The target was the gp18 domain-containing protein of the baseplate plug of cyanophage Pam3, or possibly a single domain of it. The site lay where strands and loops met a short helix near the C-terminus, and it offered nonpolar side chains bordered by charged and polar groups. The binder was a nanobody of 121 residues, numbered sequentially along the chain rather than by an antibody scheme. All structures and binding effects described here were computed, and none was measured.

Target sequence: MQSKKRLDGERMEAIKFNDANDIVTKVVLDNVQYRIRLTWNAVGEFWTLHLWDNDKKPLCCNLKIVPNFPLLMNHHRPGIPSGELIVLTDLEKITRSSFSNGAASLIYVTEAEFYGETV

Starting nanobody: ELQLVESGGGLVQAGGSLTVSCAASGSMSRIFYMGWSRQAPGKERELVAEIKMPDRTIYADTVKGRFTISRDNAKNTLYLQMNSLKPEDTAMYYCAATLLAEIPSREYAYWGQGTQVTVSG

Backbone model:
Amino acid sequence: MQSKKRLDGERMEAIKFNDANDIVTKVVLDNVQYRIRLTWNAVGEFWTLHLWDNDKKPLCCNLKIVPNFPLLMNHHRPGIPSGELIVLTDLEKITRSSFSNGAASLIYVTEAEFYGETV
Amino acid sequence: ELQLVESGGGLVQAGGSLTVSCAASGSMSRIFYMGWSRQAPGKERELVAEIKMPDRTIYADTVKGRFTISRDNAKNTLYLQMNSLKPEDTAMYYCAATLLAEIPSREYAYWGQGTQVTVSG
């Protein structure tokens, strides 16, 4: 489990995934339900992420997971969450087992947290 | 653990230029924001420049137009190019960073040891 707590009480939680090559899970982002699909490409040895709405309509497809990178940055439009999906890791390369063994975690960072001004 | 090591400080004449560097241990892809702060003797530490993911920069008013922050992810190095230096720029310059994992923290979590910049008039 990878959780992060803010001083003002908002909590960043890692999204949980089963140990499989093709996984779909329901998530709540900005109080809206979505589905996230992770698919392991065994030939290329990388994960891809797909974002669907709650009705399984595709919103973003084939996002290659890159460590510590805001996956939605070039995909914002109506229907897409305004924040960012990020895979946090200390690894140079994410492996097939990285989500199940806890070495990598998928988190959601709100628009205010990611794009807001710092002090 | 992220470690930051500054270098490039030294003595320079007023009006001159100097670049200070900060080497980060490991990949800088983990860094949400990173920047330079300075502290002159008897003064409070102040933010000089900051770069926030992906490429958003902030400068203190006292250095705007003279200083440029940049980073090279391939070399895991943050730079501060300082031009038109003034005696009041004399200070210990510190590199600092906050990782993505520390969002939404508004405080730098990791600090270097500092590098001294001295501008003689």

In the starting model, CDR3 laid Leu100 and Ile103 on the target's nonpolar strand residues. Phe32 of CDR1 and Met53 of CDR2 met target Phe114, while Glu50 and Lys52 of CDR2 hydrogen-bonded to the target's C-terminal tail. Each round was made from the best design so far, called the working design, and its replacements were kept only if predicted binding improved.

Round 1 made the replacement L100E in CDR3, where the leucine had rested against target Asn68, Ile86 and Leu88. With L100E applied, binding was predicted to be reduced. The variant could not be placed reliably on the target. A carboxylate is costly to strip of water, and this largely nonpolar patch probably offered little in return.

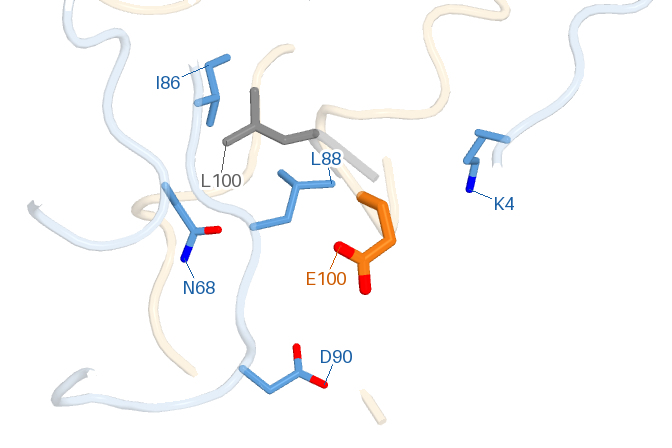
L100E laid onto the earlier design's pose near target Asn68, Ile86 and Leu88, with the old side chain gray, the new one orange and target residues blue. In every panel, a dashed line is a polar contact in that particular model; the text goes by what most predictions agree on, which may be fewer bonds.

Round 2 combined I58N in CDR2 with A101I, E102W and P104Y in CDR3. Ile58 had grazed target Thr118, Ala101 had brushed target Lys4 and Leu88, Glu102 had lacked a regular partner, and Pro104 had lain against target Glu113. Scored against the target, the variant showed a large loss in predicted affinity. No dependable pose emerged. Three bulkier side chains may have crowded CDR3, but no single replacement could be blamed.

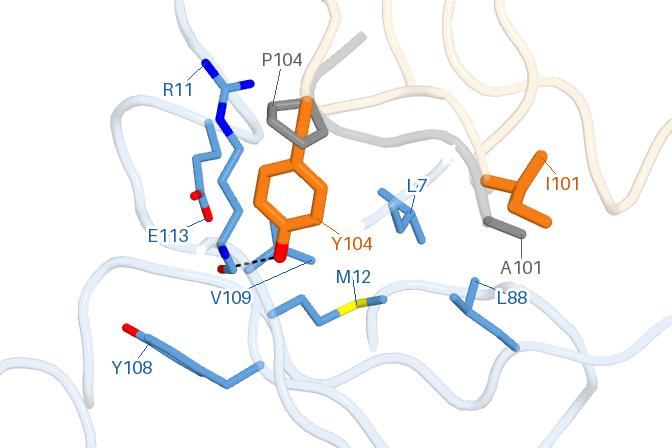
P104Y and A101I, shown with target residues including Arg11, Met12, Leu88 and Glu113.

Round 3 tested E102K, reversing the charge of a CDR3 glutamate that had made no lasting contact with the target. Versus the working design, E102K was predicted to bind far worse. Its placement was uncertain, and no lost contact explained the result. Repulsion from nearby target Lys4 was one possibility.

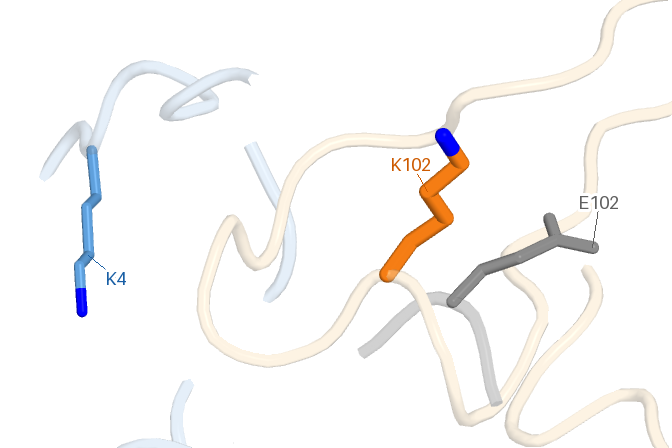
E102K, shown with target Lys4.

Round 4 replaced the same unpartnered glutamate with a small neutral residue, E102S. With E102S applied, modelled binding was greatly reduced. Again the complex was poorly defined. Since serine fared badly too, an added positive charge could not be the whole explanation. The glutamate itself probably contributed, through longer-range attraction or by supporting the shape of CDR3.

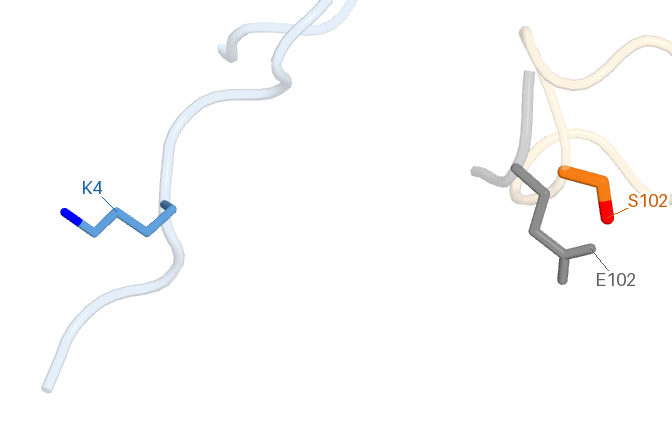
E102S, shown with target Lys4.

Round 5 introduced P104E in CDR3, where the proline had leaned on target Glu113. The variant showed essentially no change in computed affinity and was not kept. In a shifted pose, the glutamate formed a salt bridge with target Arg6 but sat near the like charge of Glu113. Binder Arg56 gained packing against target Phe114, while binder Leu100 left target Asn68. Gains and penalties plausibly cancelled.

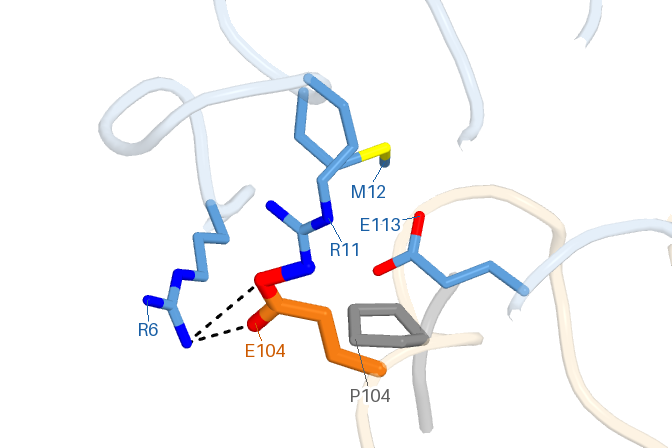
P104E, shown with target Arg6, Arg11, Met12 and Glu113.

Round 6 joined S27N, S29D and R30T in CDR1 with P104G in CDR3. Ser27 had made no consistent contact, Ser29 had skimmed target Pro67 and Asn68, Arg30 had met target Asn68 and formed a salt bridge with Asp90, and Pro104 had touched target Glu113. Versus the working design, the combination was expected to bind worse. Its contacts could not be assigned. Removing the salt bridge or loosening CDR3 with glycine could each have contributed.

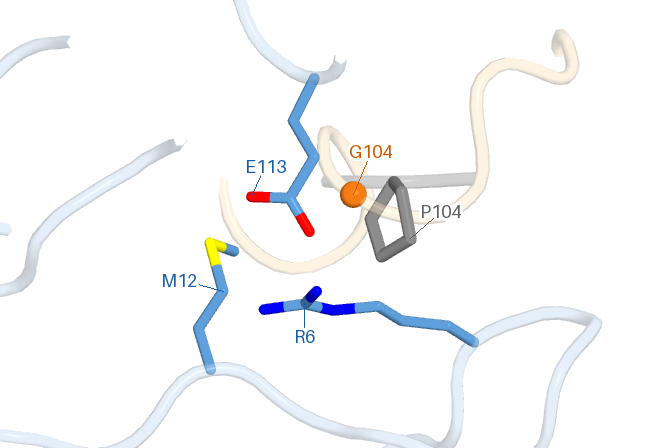
P104G, shown with target Arg6, Met12 and Glu113.

Round 7 made K52L in CDR2. The lysine had donated a hydrogen bond to the backbone of target Gly116 and lain alongside Thr118. With K52L applied, predicted binding fell sharply. The model settled on no trustworthy pose. Leucine has no side-chain donor, so the nanobody probably lost a polar anchor on the target's tail.

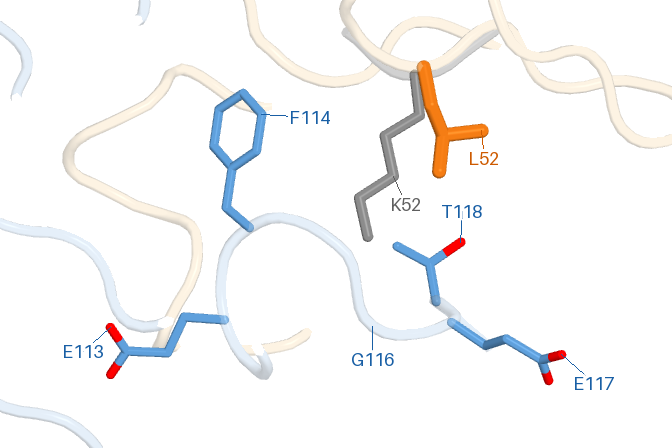
K52L laid onto the earlier design's pose near target Phe114, Gly116, Glu117 and Thr118.

Round 8 combined S29F in CDR1 with L100V, I103V and R106S in CDR3. Ser29 had lightly touched target Pro67 and Asn68, and Leu100 had covered target Asn68, Ile86 and Leu88. Ile103 had fitted against target Met12, Val109 and Glu113, and Arg106 against target Val119. The variant showed a large loss in modelled affinity. It had no reliable pose. Shortening two nonpolar side chains may have left gaps, although their effects could not be separated from those of the other replacements.

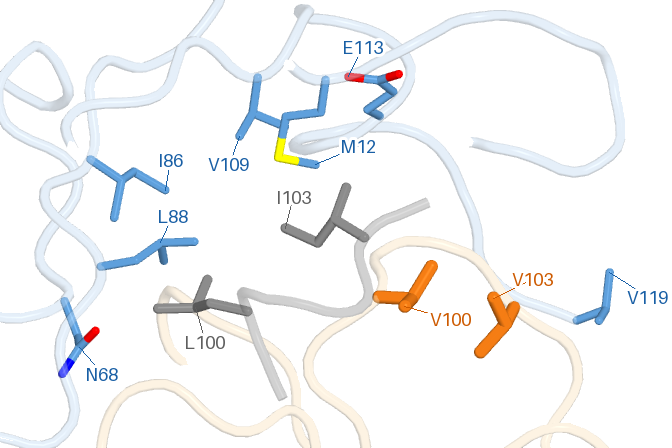
L100V and I103V laid onto the earlier design's pose near target Met12, Ile86, Leu88 and Val109.

Round 9 tested P54S in CDR2, where the proline ring had sat against target Met73. Versus the working design, P54S was predicted to bind worse. The new arrangement was uncertain. Serine is more polar and more flexible than proline, so it was probably a poorer partner for methionine and a weaker restraint on the loop.

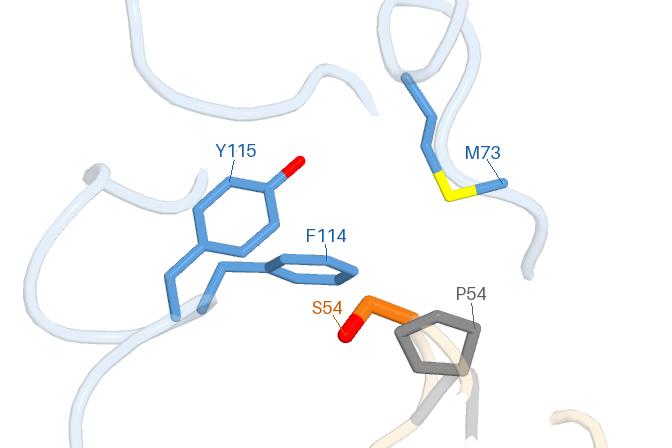
P54S, shown with target Met73, Phe114 and Tyr115.

Round 10 made the conservative replacement R106K in CDR3, where the arginine had rested on target Val119. With R106K applied, predicted binding was enhanced, and the variant became the working design. The lysine only grazed target Thr118, so the contacts did not explain the gain. A slimmer side chain of the same charge may have been easier to accommodate.

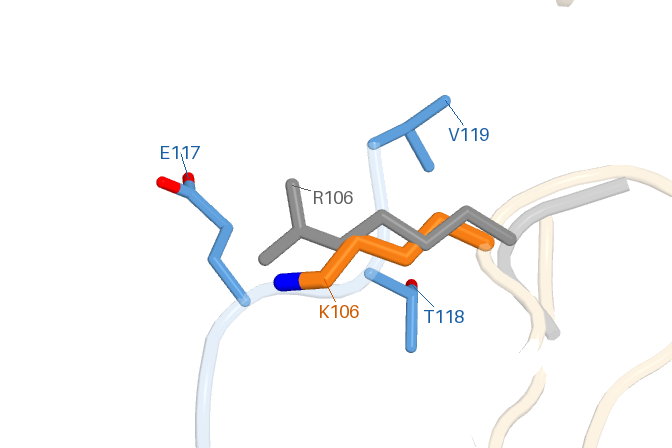
R106K, shown with target Glu117, Thr118 and Val119.

Round 11 tried L100V alone, shortening the leucine that had spanned target Asn68, Ile86 and Leu88. Scored against the target, this variant suffered a large loss in predicted affinity. Valine reached only Leu88, and the pose shifted. Binder Glu50 and Tyr108 gained packing against target Thr118, and binder Lys106 made a backbone hydrogen bond with target Val119, evidently without making up the loss. Together with L100E, this suggested that the position needed both nonpolar character and reach.

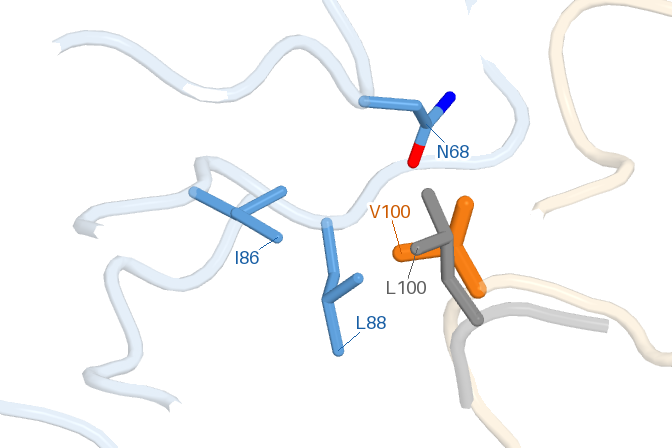
L100V, shown with target Asn68, Ile86 and Leu88.

Round 12 introduced S105R at a CDR3 serine that had held no stable contact with the target. Versus the working design, S105R was computed to bind worse. The arginine found no regular partner either, so the contacts left the decline unexplained.

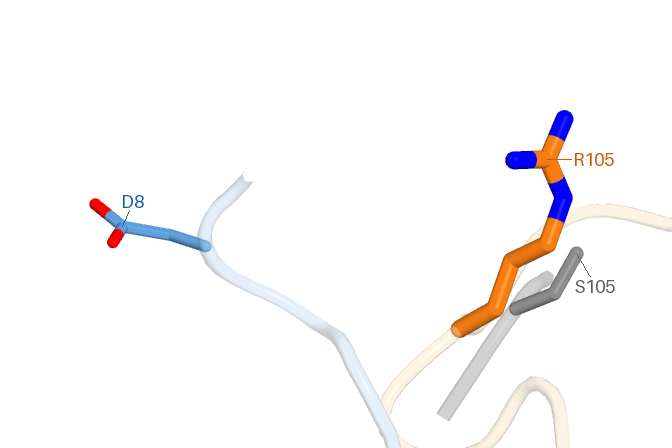
S105R, shown with target Asp8.

Round 13 returned to P104E, now alongside Lys106. In this working design the proline had touched target Glu10 and Glu113. With P104E applied, binding was expected to be reduced. The glutamate paired with target Lys5 but again lay close to Glu113. As the pose shifted, binder Arg56 met target Phe114, while binder Arg30, Leu100 and Ile103 lost packing against target Asp90, Asn68 and Val109, respectively. These wider losses may explain why a previously neutral replacement now carried a cost.

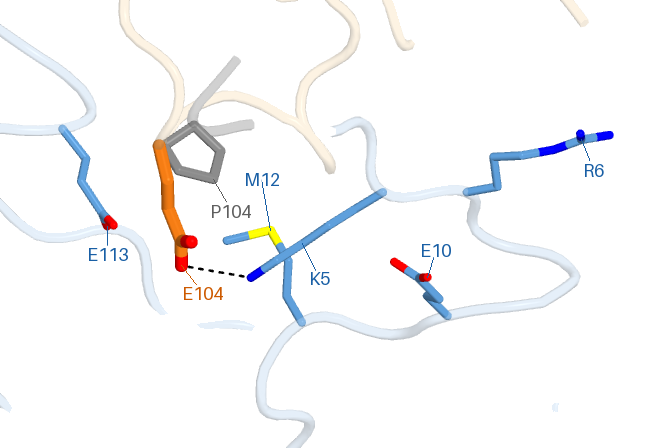
P104E, shown with target Lys5, Arg6, Glu10, Met12 and Glu113.

Round 14 made A101K in CDR3, where the alanine had only brushed target Leu88. The variant showed a gain in predicted affinity, and A101K joined R106K in the working design. The lysine made just glancing contact with target Met12 and Leu88. Its long chain might have covered the edge of that nonpolar surface while leaving its charge in water, but the contacts were too slight to establish a cause.

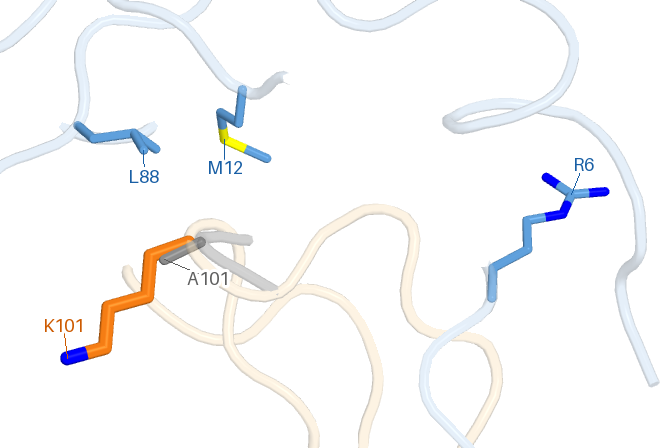
A101K, shown with target Arg6, Met12 and Leu88.

Round 15 altered all three loops with F32H, I58H, P104E and S105R. Phe32 had lain against target Phe114 and Pro104 against target Glu113, whereas Ile58 and Ser105 had lacked steady partners. Versus the working design, the combination was predicted to bind better, and all four replacements were carried forward.

In the shifted pose, His32 stayed against target Phe114 and added a hydrogen bond to its backbone, and His58 reached target Glu117. Glu104 nestled against target Arg11, Met12 and Leu88. Its backbone hydrogen-bonded to target Arg6 and Gly9, and its side chain to the backbone of Met12. Arg105 only skimmed target Asp8 and Gly9. Binder Glu50 and Lys52 engaged the target's tail more fully, while binder Ser29 lost a hydrogen bond to target Asn68 and binder Arg30 lost its salt bridge to target Asp90. Neither P104E nor S105R had helped alone, so the gain probably arose from the histidines or from the way the set fitted together.

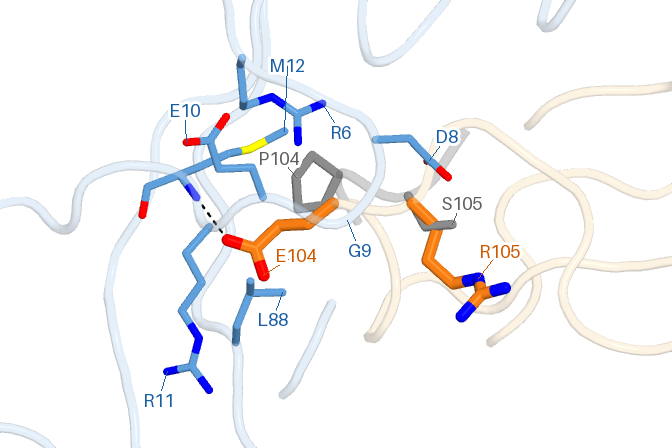
P104E and S105R, with the old binder laid onto the new pose near target Arg6, Asp8, Gly9, Arg11, Met12 and Leu88.

Round 16 combined M53L and R56T in CDR2 with L100F and E104K in CDR3. Met53 had touched target Pro70 and Met73, Arg56 had met target Tyr115, and Leu100 had come to lie on target Asn68, Pro70 and Phe114. Glu104 had held the target's N-terminal loop and Leu88. With these four applied, modelled binding was greatly reduced. The nanobody adopted a different pose, with Leu53 on target Met12, Phe100 among target Met12, Ile107, Val109 and Phe114, Lys104 on target Phe69, and Thr56 unpartnered. Added bulk at 100 and reversed charge at 104 were plausible causes, though neither was isolated.

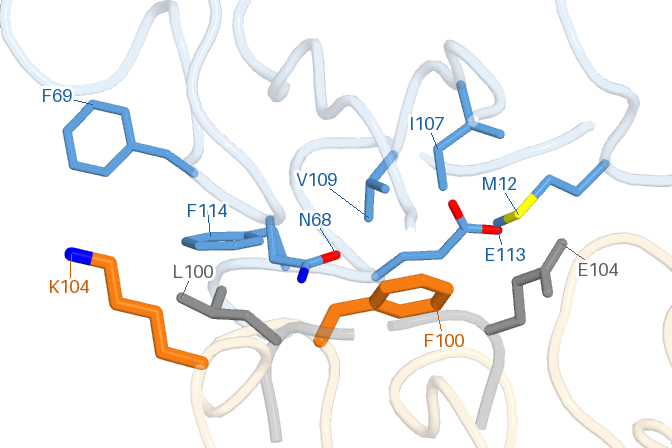
L100F and E104K, shown with target residues including Met12, Phe69, Ile107, Val109 and Phe114.

Round 17 tested R105H in CDR3, where the arginine had lightly touched target Asp8 and Gly9. The variant showed a loss in computed affinity. Histidine merely grazed target Lys5, and the neighbouring binder Lys106 lost its hydrogen bonds to target Arg6 and Asp8, along with its packing against Asp8. In this pose, unlike that of round 12, arginine may have helped to hold CDR3 beside the acidic Asp8.

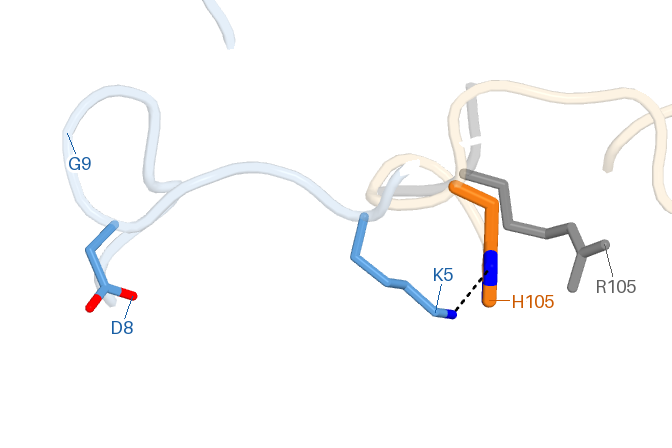
R105H, shown with target Lys5, Asp8 and Gly9.

Round 18 made Y33F in CDR1, removing the hydroxyl from a tyrosine that had rested against target Thr118. Versus the working design, Y33F was predicted to bind far worse. The ring still met Thr118, but the pose shifted. Binder Glu50 lost its hydrogen bond to the Thr118 backbone, and binder Lys52 its packing against target Tyr115 and Gly116. New hydrogen bonds linked binder Arg56 to target Tyr115 and binder Lys106 to target Val119. A polar tip at position 33 may have helped to organize the neighbouring CDR2 contacts.

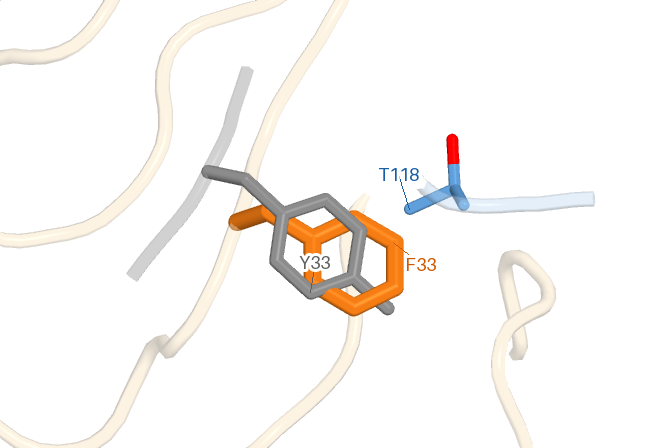
Y33F, shown with target Thr118.

Round 19 introduced Y33R, exchanging the same tyrosine beside target Thr118 for a flexible, positively charged residue. With Y33R applied, predicted binding was greatly enhanced, and the replacement was kept. Arginine scarcely reached Thr118, while binder His58 gained packing against target Gly116. Direct contact did not account for so large a gain. Taken with Y33F, the result suggested that polarity mattered more here than an aromatic ring, and that a positive charge suited the acidic end of the target.

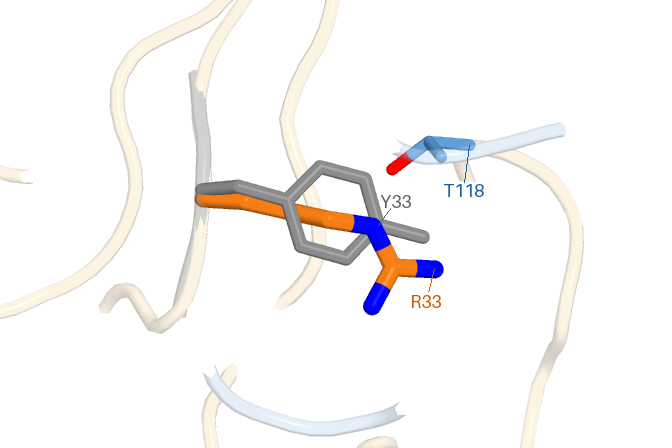
Y33R, shown with target Thr118.

The best design overall came from round 19 and carried F32H, Y33R, I58H, A101K, P104E, S105R and R106K. It was predicted to bind far better than the starting nanobody, and its interface was modelled with confidence.

Final nanobody: ELQLVESGGGLVQAGGSLTVSCAASGSMSRIHRMGWSRQAPGKERELVAEIKMPDRTHYADTVKGRFTISRDNAKNTLYLQMNSLKPEDTAMYYCAATLLKEIERKEYAYWGQGTQVTVSG

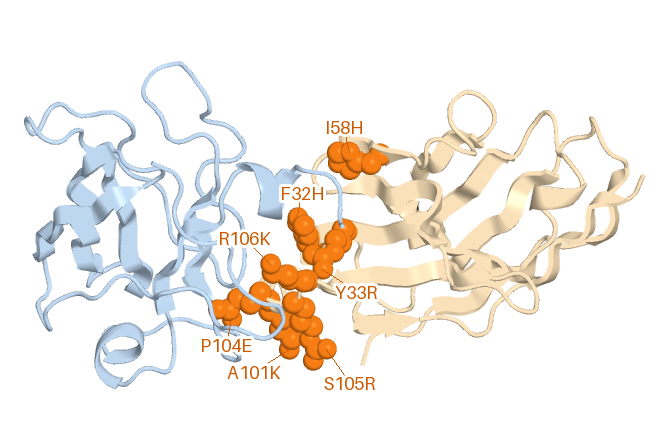
The whole final complex, with the target pale blue, the binder pale orange and the side chains that differ from the start as orange spheres.

The predictions favoured a binder with a nonpolar centre and polar attachments to both ends of the target chain. In the final model, Leu100 covered target Asn68, Pro70 and Phe114, and Ile103 covered target Leu88, Val109 and Phe114. Binder Met53 and Pro54 extended that surface over target Phe69, Met73 and Tyr115. The target's C-terminal helix and tail, especially their backbone, called for hydrogen-bonding side chains, supplied by binder His32, Glu50, Lys52 and His58, with arginine the best residue tried at position 33. At the target's N-terminal loop, binder Glu104 formed a salt bridge with Arg11, and binder Lys106 lay along Arg6, Leu7 and Asp8. Glu104 and Arg105 of the binder were favoured only in company with other replacements, whereas Lys101 and Glu102 were preferred despite little direct contact when tested.

The predictions argued against shortening Leu100 or making it acidic, against serine in place of Pro54, and against histidine in place of Arg105. They also strongly disfavoured removing the glutamate at binder position 102, or placing a purely nonpolar side chain at position 33 or 52 beside the target's tail.